# Fitting a nanobody to a nucleotidyl transferase domain

How does a binder grip a surface where oily side chains lie among charges and polar backbone groups? It must cover the first without stripping water from the rest and leaving them unpartnered. Here a nanobody faces that problem on a polymerase nucleotidyl transferase domain-containing protein from Caenispirillum salinarum.

Target: MDVVRERQVAARRARAVAAARAIAAEHAALGIETWVFGSLVSGRFGVASDLDLAVRCPHARKYAIESRAQEIAGDIPVEIAYLDELREPWTSRILSEMVDAASLR

Starting nanobody: QVQLQESGGGLVQAGGSLRLSCAASGSISDANIVGWYRQAPGKQREFVAISLSGGALYAGSVKGRFTISRDNAKNTVYLQMNSLEPEDTAVYYCNVRRDGVGYWGQGTQVTVSA

In silico complex, binder last:
Amino acid sequence: MDVVRERQVAARRARAVAAARAIAAEHAALGIETWVFGSLVSGRFGVASDLDLAVRCPHARKYAIESRAQEIAGDIPVEIAYLDELREPWTSRILSEMVDAASLR
Amino acid sequence: QVQLQESGGGLVQAGGSLRLSCAASGSISDANIVGWYRQAPGKQREFVAISLSGGALYAGSVKGRFTISRDNAKNTVYLQMNSLEPEDTAVYYCNVRRDGVGYWGQGTQVTVSA
């Protein structure tokens, strides 16, 4: 594996972790619960990976939280799963692996 | 490291009730995600109930019949199962997420006879 690519992936992961924490903190101030799942949690975060977030929020707030989350994450695409709207098997997979952003390293 | 021990499973007739318990070897708090999952033969493990800080979530097939609760002082999670149906037959697993790590128990068998 290329040493330059490894450094780029590590830096990108660090930006994703910082973004997840900042997003979760802003959501908490609005009473919105946020968790992280996907490759950032599994350790497979790469150059093409999205920042995968799971939230519980009212329908009326979805546009604002998606727009703000993407602003915070910059060029890392943010995908938001809304826990009250998911169907199996995605619901069980997300619920079984998601963590709070403070737990990320 | 957290160890989880489920209990309360068994054989029950349809329409009956069971209460599952999950004792954790370490402290749990409201910040920890706790939940119950089940796996029937030949099927993937699916969530049953999860206790989040903003309230519980239930699988549609158990909503209104099952209730998750916790007693953090006793480091114990409960699942009250009422109006049991044969389709509820499965191994039930407790899950606790703490410090970014998910812990699973070994499971307790629930068998609902017609």

All structures and outcomes here are computational, predicted by a model rather than measured in an experiment. Numbering is sequential along each chain, not an antibody scheme. Mutations are always in the nanobody, and target residues are marked as such. Each round is compared with the working design, initially the starting nanobody, which changes only where stated.

## Round 1: I50L and R97F

Problem: What do I50L in CDR2 and R97F in CDR3 do together?

Solution: The modelled interface deteriorates sharply, leaving no reliable placement. I50 originally rests on target L95, while R97 hydrogen-bonds to the backbone of target S96 and M98. Phenylalanine cannot supply those bonds, though either mutation could be responsible.

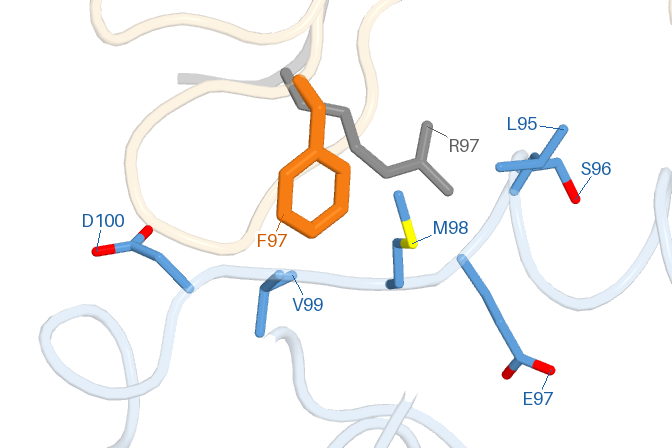
R97F overlaid on the earlier pose near target L95–D100, with the old side chain gray, the new orange and target residues blue. The close-ups each come from a single predicted structure, whose polar contacts are dashed; the text goes by what most predictions agree on, which may be fewer bonds.

## Round 2: D99F

Problem: How does D99F in CDR3 fare?

Solution: The calculation disfavors it. Both side chains only graze target S103, so contacts do not explain the loss.

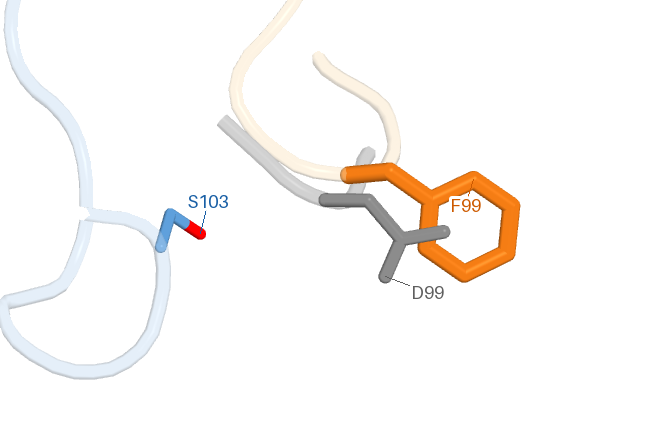
D99F beside target S103.

## Round 3: L52N and L57R

Problem: What follows from L52N and L57R in CDR2?

Solution: The predicted effect is strongly negative, and the pose becomes uncertain. The leucines lie against target W35 and R56, respectively. Making both polar plausibly sacrifices nonpolar packing.

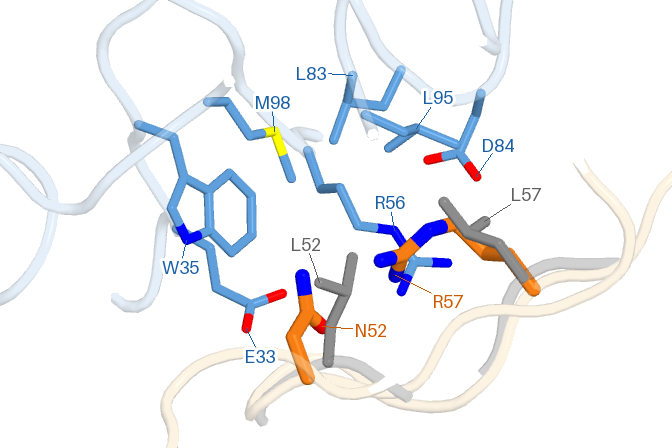
L52N and L57R overlaid on the earlier pose near target W35, R56 and L83.

## Round 4: R97K

Problem: Does R97K change the picture?

Solution: The modelled interface improves, and R97K enters the working design. Lysine keeps arginine's hydrogen bonds to the backbone of target S96 and M98 and adds target L95, although nanobody I33 loosens against target W35. Its compact ammonium tip probably fits among the backbone carbonyls better than arginine's broad, flat group.

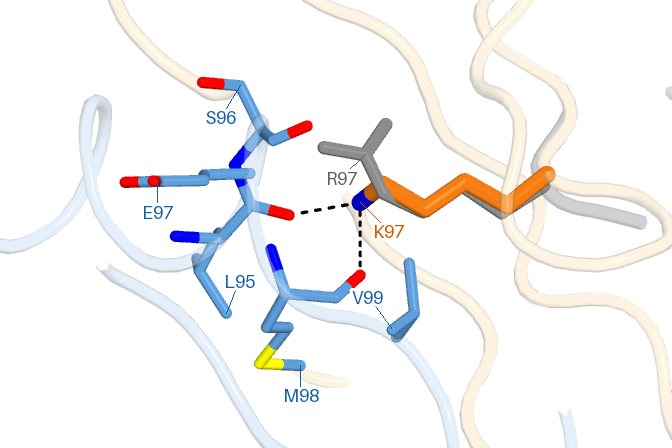
R97K beside target L95–V99.

## Round 5: I33W

Problem: What does I33W do in CDR1?

Solution: This variant is expected to be a much weaker binder. Isoleucine only brushes target W35 and M98. Tryptophan presses against that methionine, but nanobody K97 loses its bond to target L95, and both K97 and nanobody Y37 lose packing against target S96. The bulky ring may unsettle the central contacts.

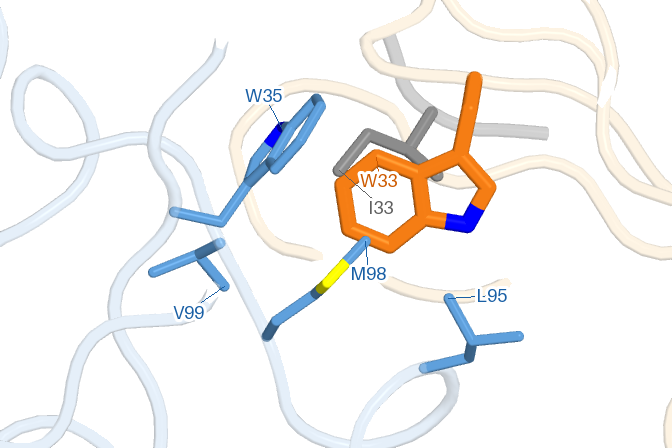
I33W near target W35 and M98.

## Round 6: K97Y

Problem: How does K97Y compare?

Solution: It is heavily disfavored by the calculation, with no dependable pose. Tyrosine's hydroxyl, on a rigid ring, presumably cannot reproduce lysine's bonds to the backbone of target L95, S96 and M98.

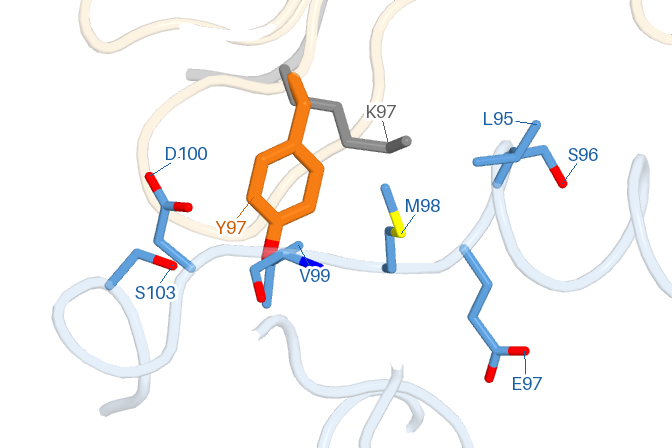
K97Y overlaid on the earlier pose near target L95–D100.

## Round 7: K97V

Problem: What about K97V?

Solution: The modelled interface deteriorates greatly, and placement is unreliable. Valine is short and has no side-chain donor, so the target carbonyls probably go unpartnered.

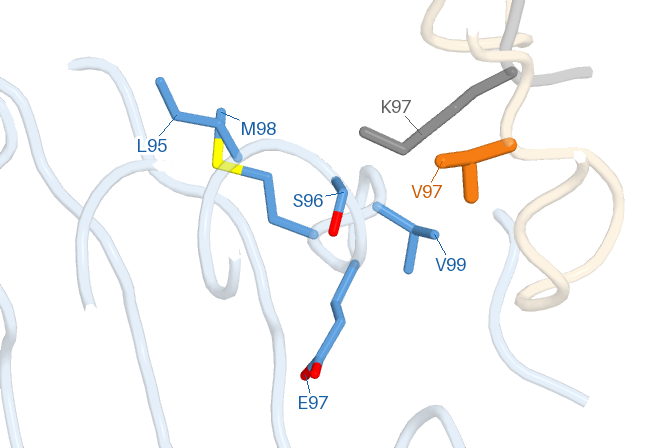
K97V beside target L95–V99.

## Round 8: L52I and K97I

Problem: What happens with L52I and K97I?

Solution: The predicted effect is severely negative, with no trustworthy complex. L52I reshapes the side chain facing target W35, and K97I removes the donor to the target backbone. Earlier rounds make the latter the likelier cause.

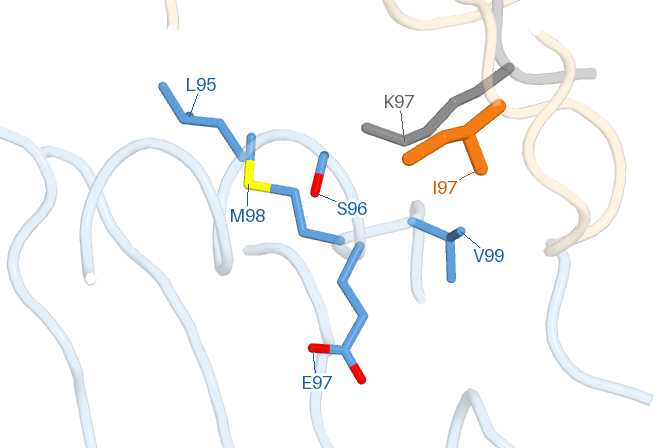
K97I overlaid on the earlier pose near target L95–V99.

## Round 9: L52F

Problem: How does L52F fare in CDR2?

Solution: A weaker binder is expected. Phenylalanine keeps leucine's contact with target W35 and also reaches target E33, but nanobody S53 loses its hydrogen bond to that glutamate. The added packing apparently fails to repay the lost bond.

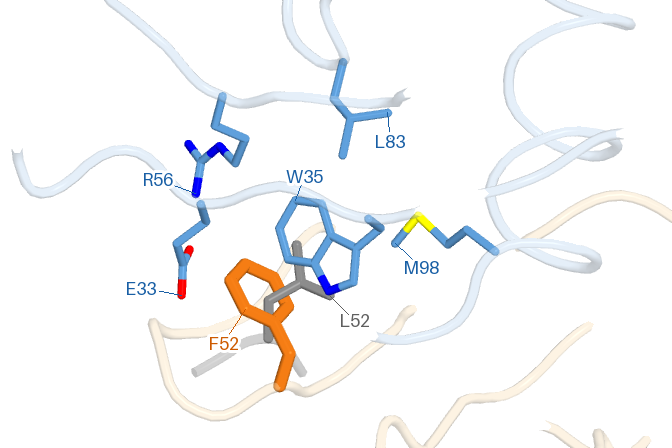
L52F near target E33 and W35.

## Round 10: I33L and G55L

Problem: What results from I33L in CDR1 with G55L in CDR2?

Solution: The calculation strongly disfavors the pair and settles on no convincing pose. I33 lightly touches target W35 and M98, as G55 does target R56. Leucine may crowd the loop or restrict glycine's backbone freedom, but neither mutation is isolated.

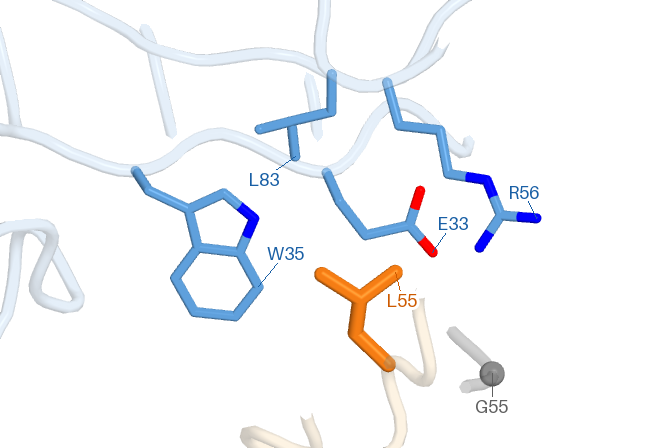
G55L near target E33, W35 and R56.

## Round 11: L57R

Problem: What does L57R do alone?

Solution: The modelled interface deteriorates. Leucine contacts target L95 in the working design, whereas arginine forms a salt bridge with target E88 in a different pose. A new ion pair need not compensate for a rearranged interface.

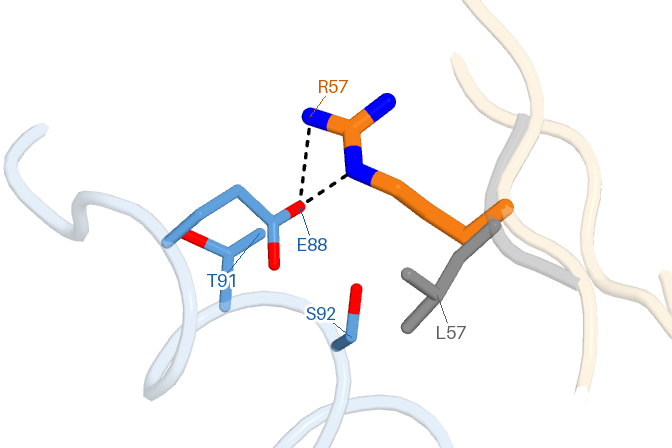
L57R near target E88, T91 and S92, with the old nanobody overlaid on the new pose.

## Round 12: L52V and K97N

Problem: How do L52V and K97N combine?

Solution: Their predicted effect is negative. Valine still meets target W35. Asparagine bonds to the backbone of target S96 and M98 but misses target L95, and framework Y37 loses its hold on target S96. The shorter, neutral donor may be only a partial substitute, though valine could contribute.

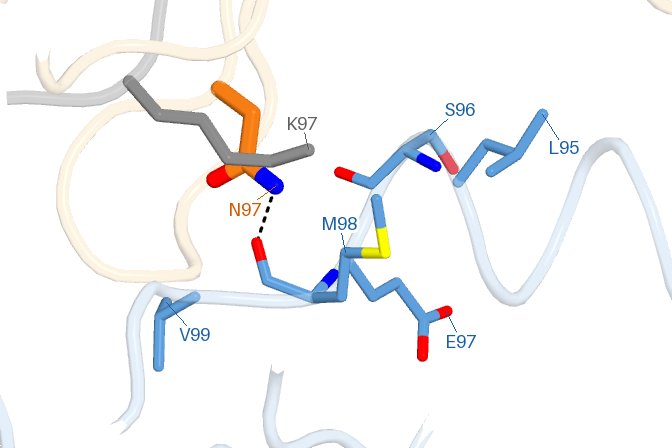
K97N beside target L95–V99.

## Round 13: K97N and G100K

Problem: What about K97N with G100K in CDR3?

Solution: A far weaker binder is expected, with no secure pose. Besides the loss of lysine's backbone bonds, a long charged chain replaces a glycine that skims target V99 and S103, possibly straining the loop.

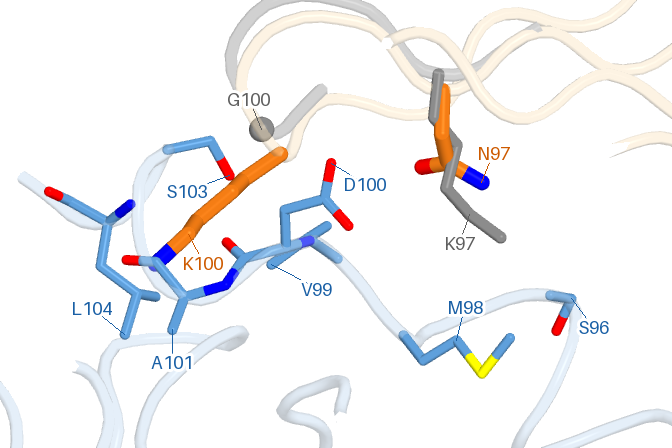
K97N and G100K overlaid on the earlier pose near target S96, M98, V99 and S103.

## Round 14: K97L and D99N

Problem: What follows from K97L and D99N?

Solution: The modelled interface deteriorates drastically, and its geometry is unresolved. D99 has little contact beyond a brush with target S103, so leucine's inability to bond to the target backbone is the more plausible cause.

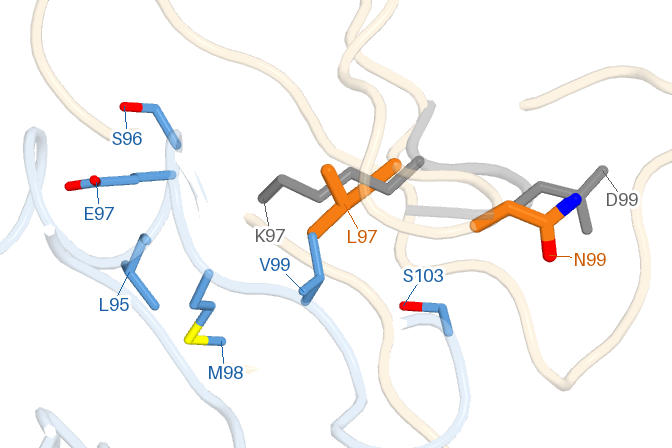
K97L and D99N overlaid on the earlier pose near target L95–V99 and S103.

## Round 15: I33V and G54N

Problem: How do I33V in CDR1 and G54N in CDR2 fare?

Solution: The predicted effect is roughly neutral, and neither is kept. Valine sits closer to target W35, but position 54 loses its backbone hydrogen bond with target E33, and nanobody K97 loses its bond to target M98. Gains and losses may cancel.

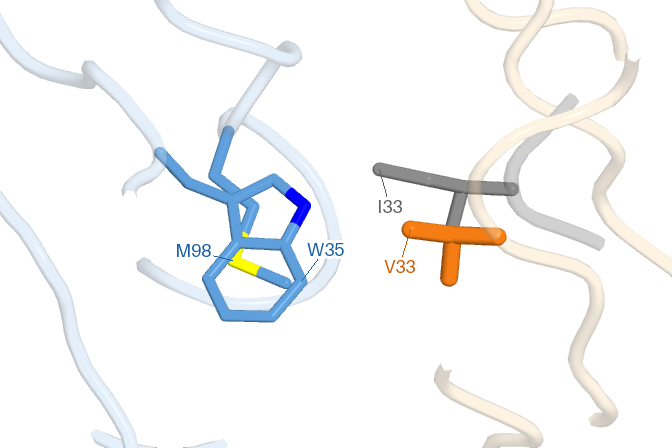
I33V beside target W35 and M98.

## Round 16: A56P and G102I

Problem: What do A56P in CDR2 and G102I in CDR3 do?

Solution: The calculation favors the pair, and both join the working design. Position 56 goes from grazing target R56 to a backbone hydrogen bond with it. Isoleucine rests against target E97 and V99, where glycine has no lasting contact. Nanobody K97 loses its bond to target S96, while framework E46 no longer lies near the like-charged target E88. Added nonpolar coverage and a stiffer CDR2 may both help, but their shares are unknown.

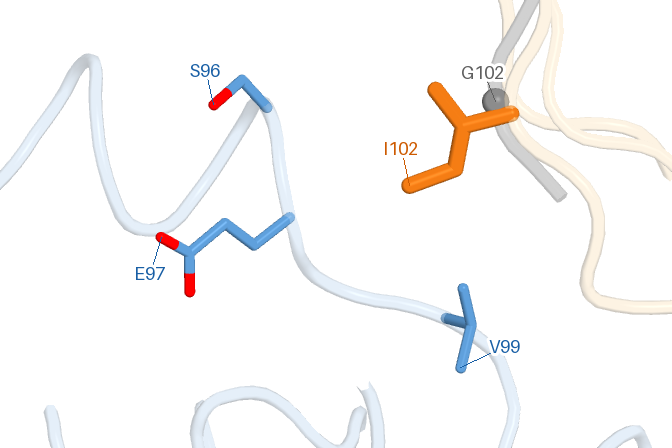
G102I beside target S96, E97 and V99.

## Round 17: I33A

Problem: What does I33A do in CDR1?

Solution: A stronger binder is expected, so the working design takes I33A. Alanine nestles against target W35, which isoleucine only brushes, and neighboring N32 now lies against target W35 and D100. Some contacts lapse, including nanobody I50 with target L95 and the bond from nanobody P56 to target R56. The smaller side chain seems to let CDR1 approach more closely.

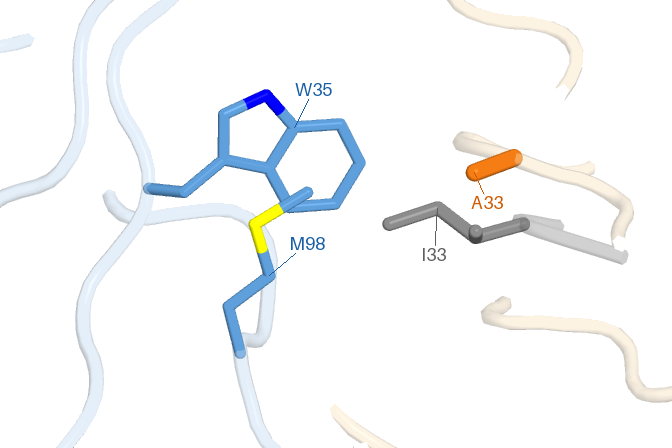
I33A beside target W35 and M98.

## Round 18: L57I and K97N

Problem: How do L57I and K97N compare?

Solution: They are strongly disfavored by the calculation. Isoleucine preserves leucine's contacts with target R56 and L83. Asparagine keeps the bond to target M98, but loses those to target L95 and S96 and the contact with target W35. Nanobody A33 also leaves that tryptophan. The contacts point toward K97N without isolating it.

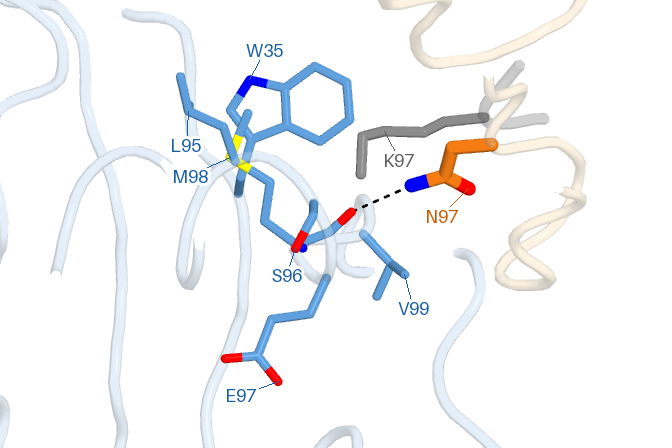
K97N near target W35 and L95–V99.

## Round 19: K97R

Problem: What does K97R do in this setting?

Solution: The predicted effect is negative. Arginine still touches target W35 and bonds to the backbone of target L95 and M98, but not S96. Framework Y37 and W104 also lose interactions with that serine. As in round 4, shape appears to matter even when charge is conserved.

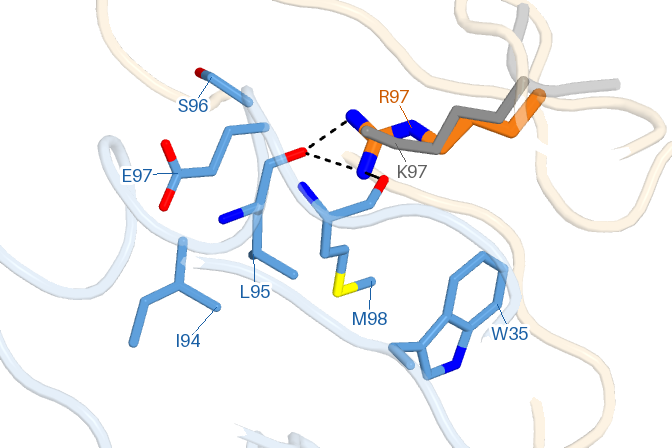
K97R near target W35 and I94–M98.

## What this target wants

The best design comes from round 17 and carries I33A, A56P, R97K and G102I. Its modelled interface is confident and greatly improved over the start.

Final nanobody: QVQLQESGGGLVQAGGSLRLSCAASGSISDANAVGWYRQAPGKQREFVAISLSGGPLYAGSVKGRFTISRDNAKNTVYLQMNSLEPEDTAVYYCNVKRDGVIYWGQGTQVTVSA

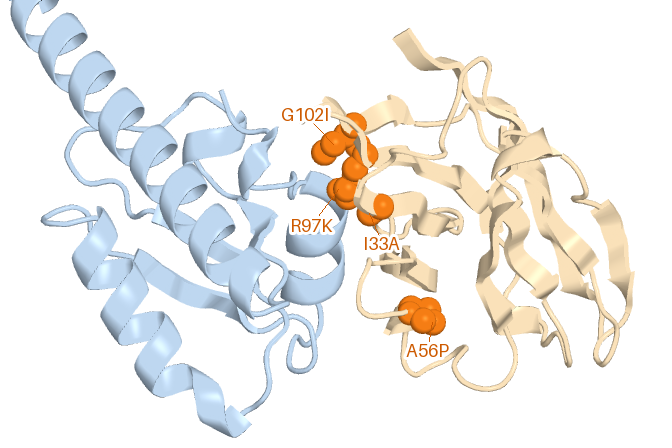
The final complex, with the target pale blue, the nanobody pale orange and side chains that differ from the start as orange spheres.

Above all, the predictions favor lysine at nanobody position 97, donating hydrogen bonds to the backbone of target L95, S96 and M98. Framework Y37, F47 and W104 support it along the target helix from T91 to S96, although they are never varied here.

Around target W35, the predictions favor small alanine at nanobody position 33 and leucine at 52, with nanobody S53 and G54 free to hydrogen-bond to target E33. Nanobody L57 covers target R56 and L83. Isoleucine at 102, against target E97 and V99, is favored together with proline at 56.

The calculations argue against nonpolar or aromatic residues at nanobody position 97, large rings at 33, 52 or 99, and arginine at 57. Replacing the glycines at 55 and 100 also looks risky, though that evidence comes only from paired mutations.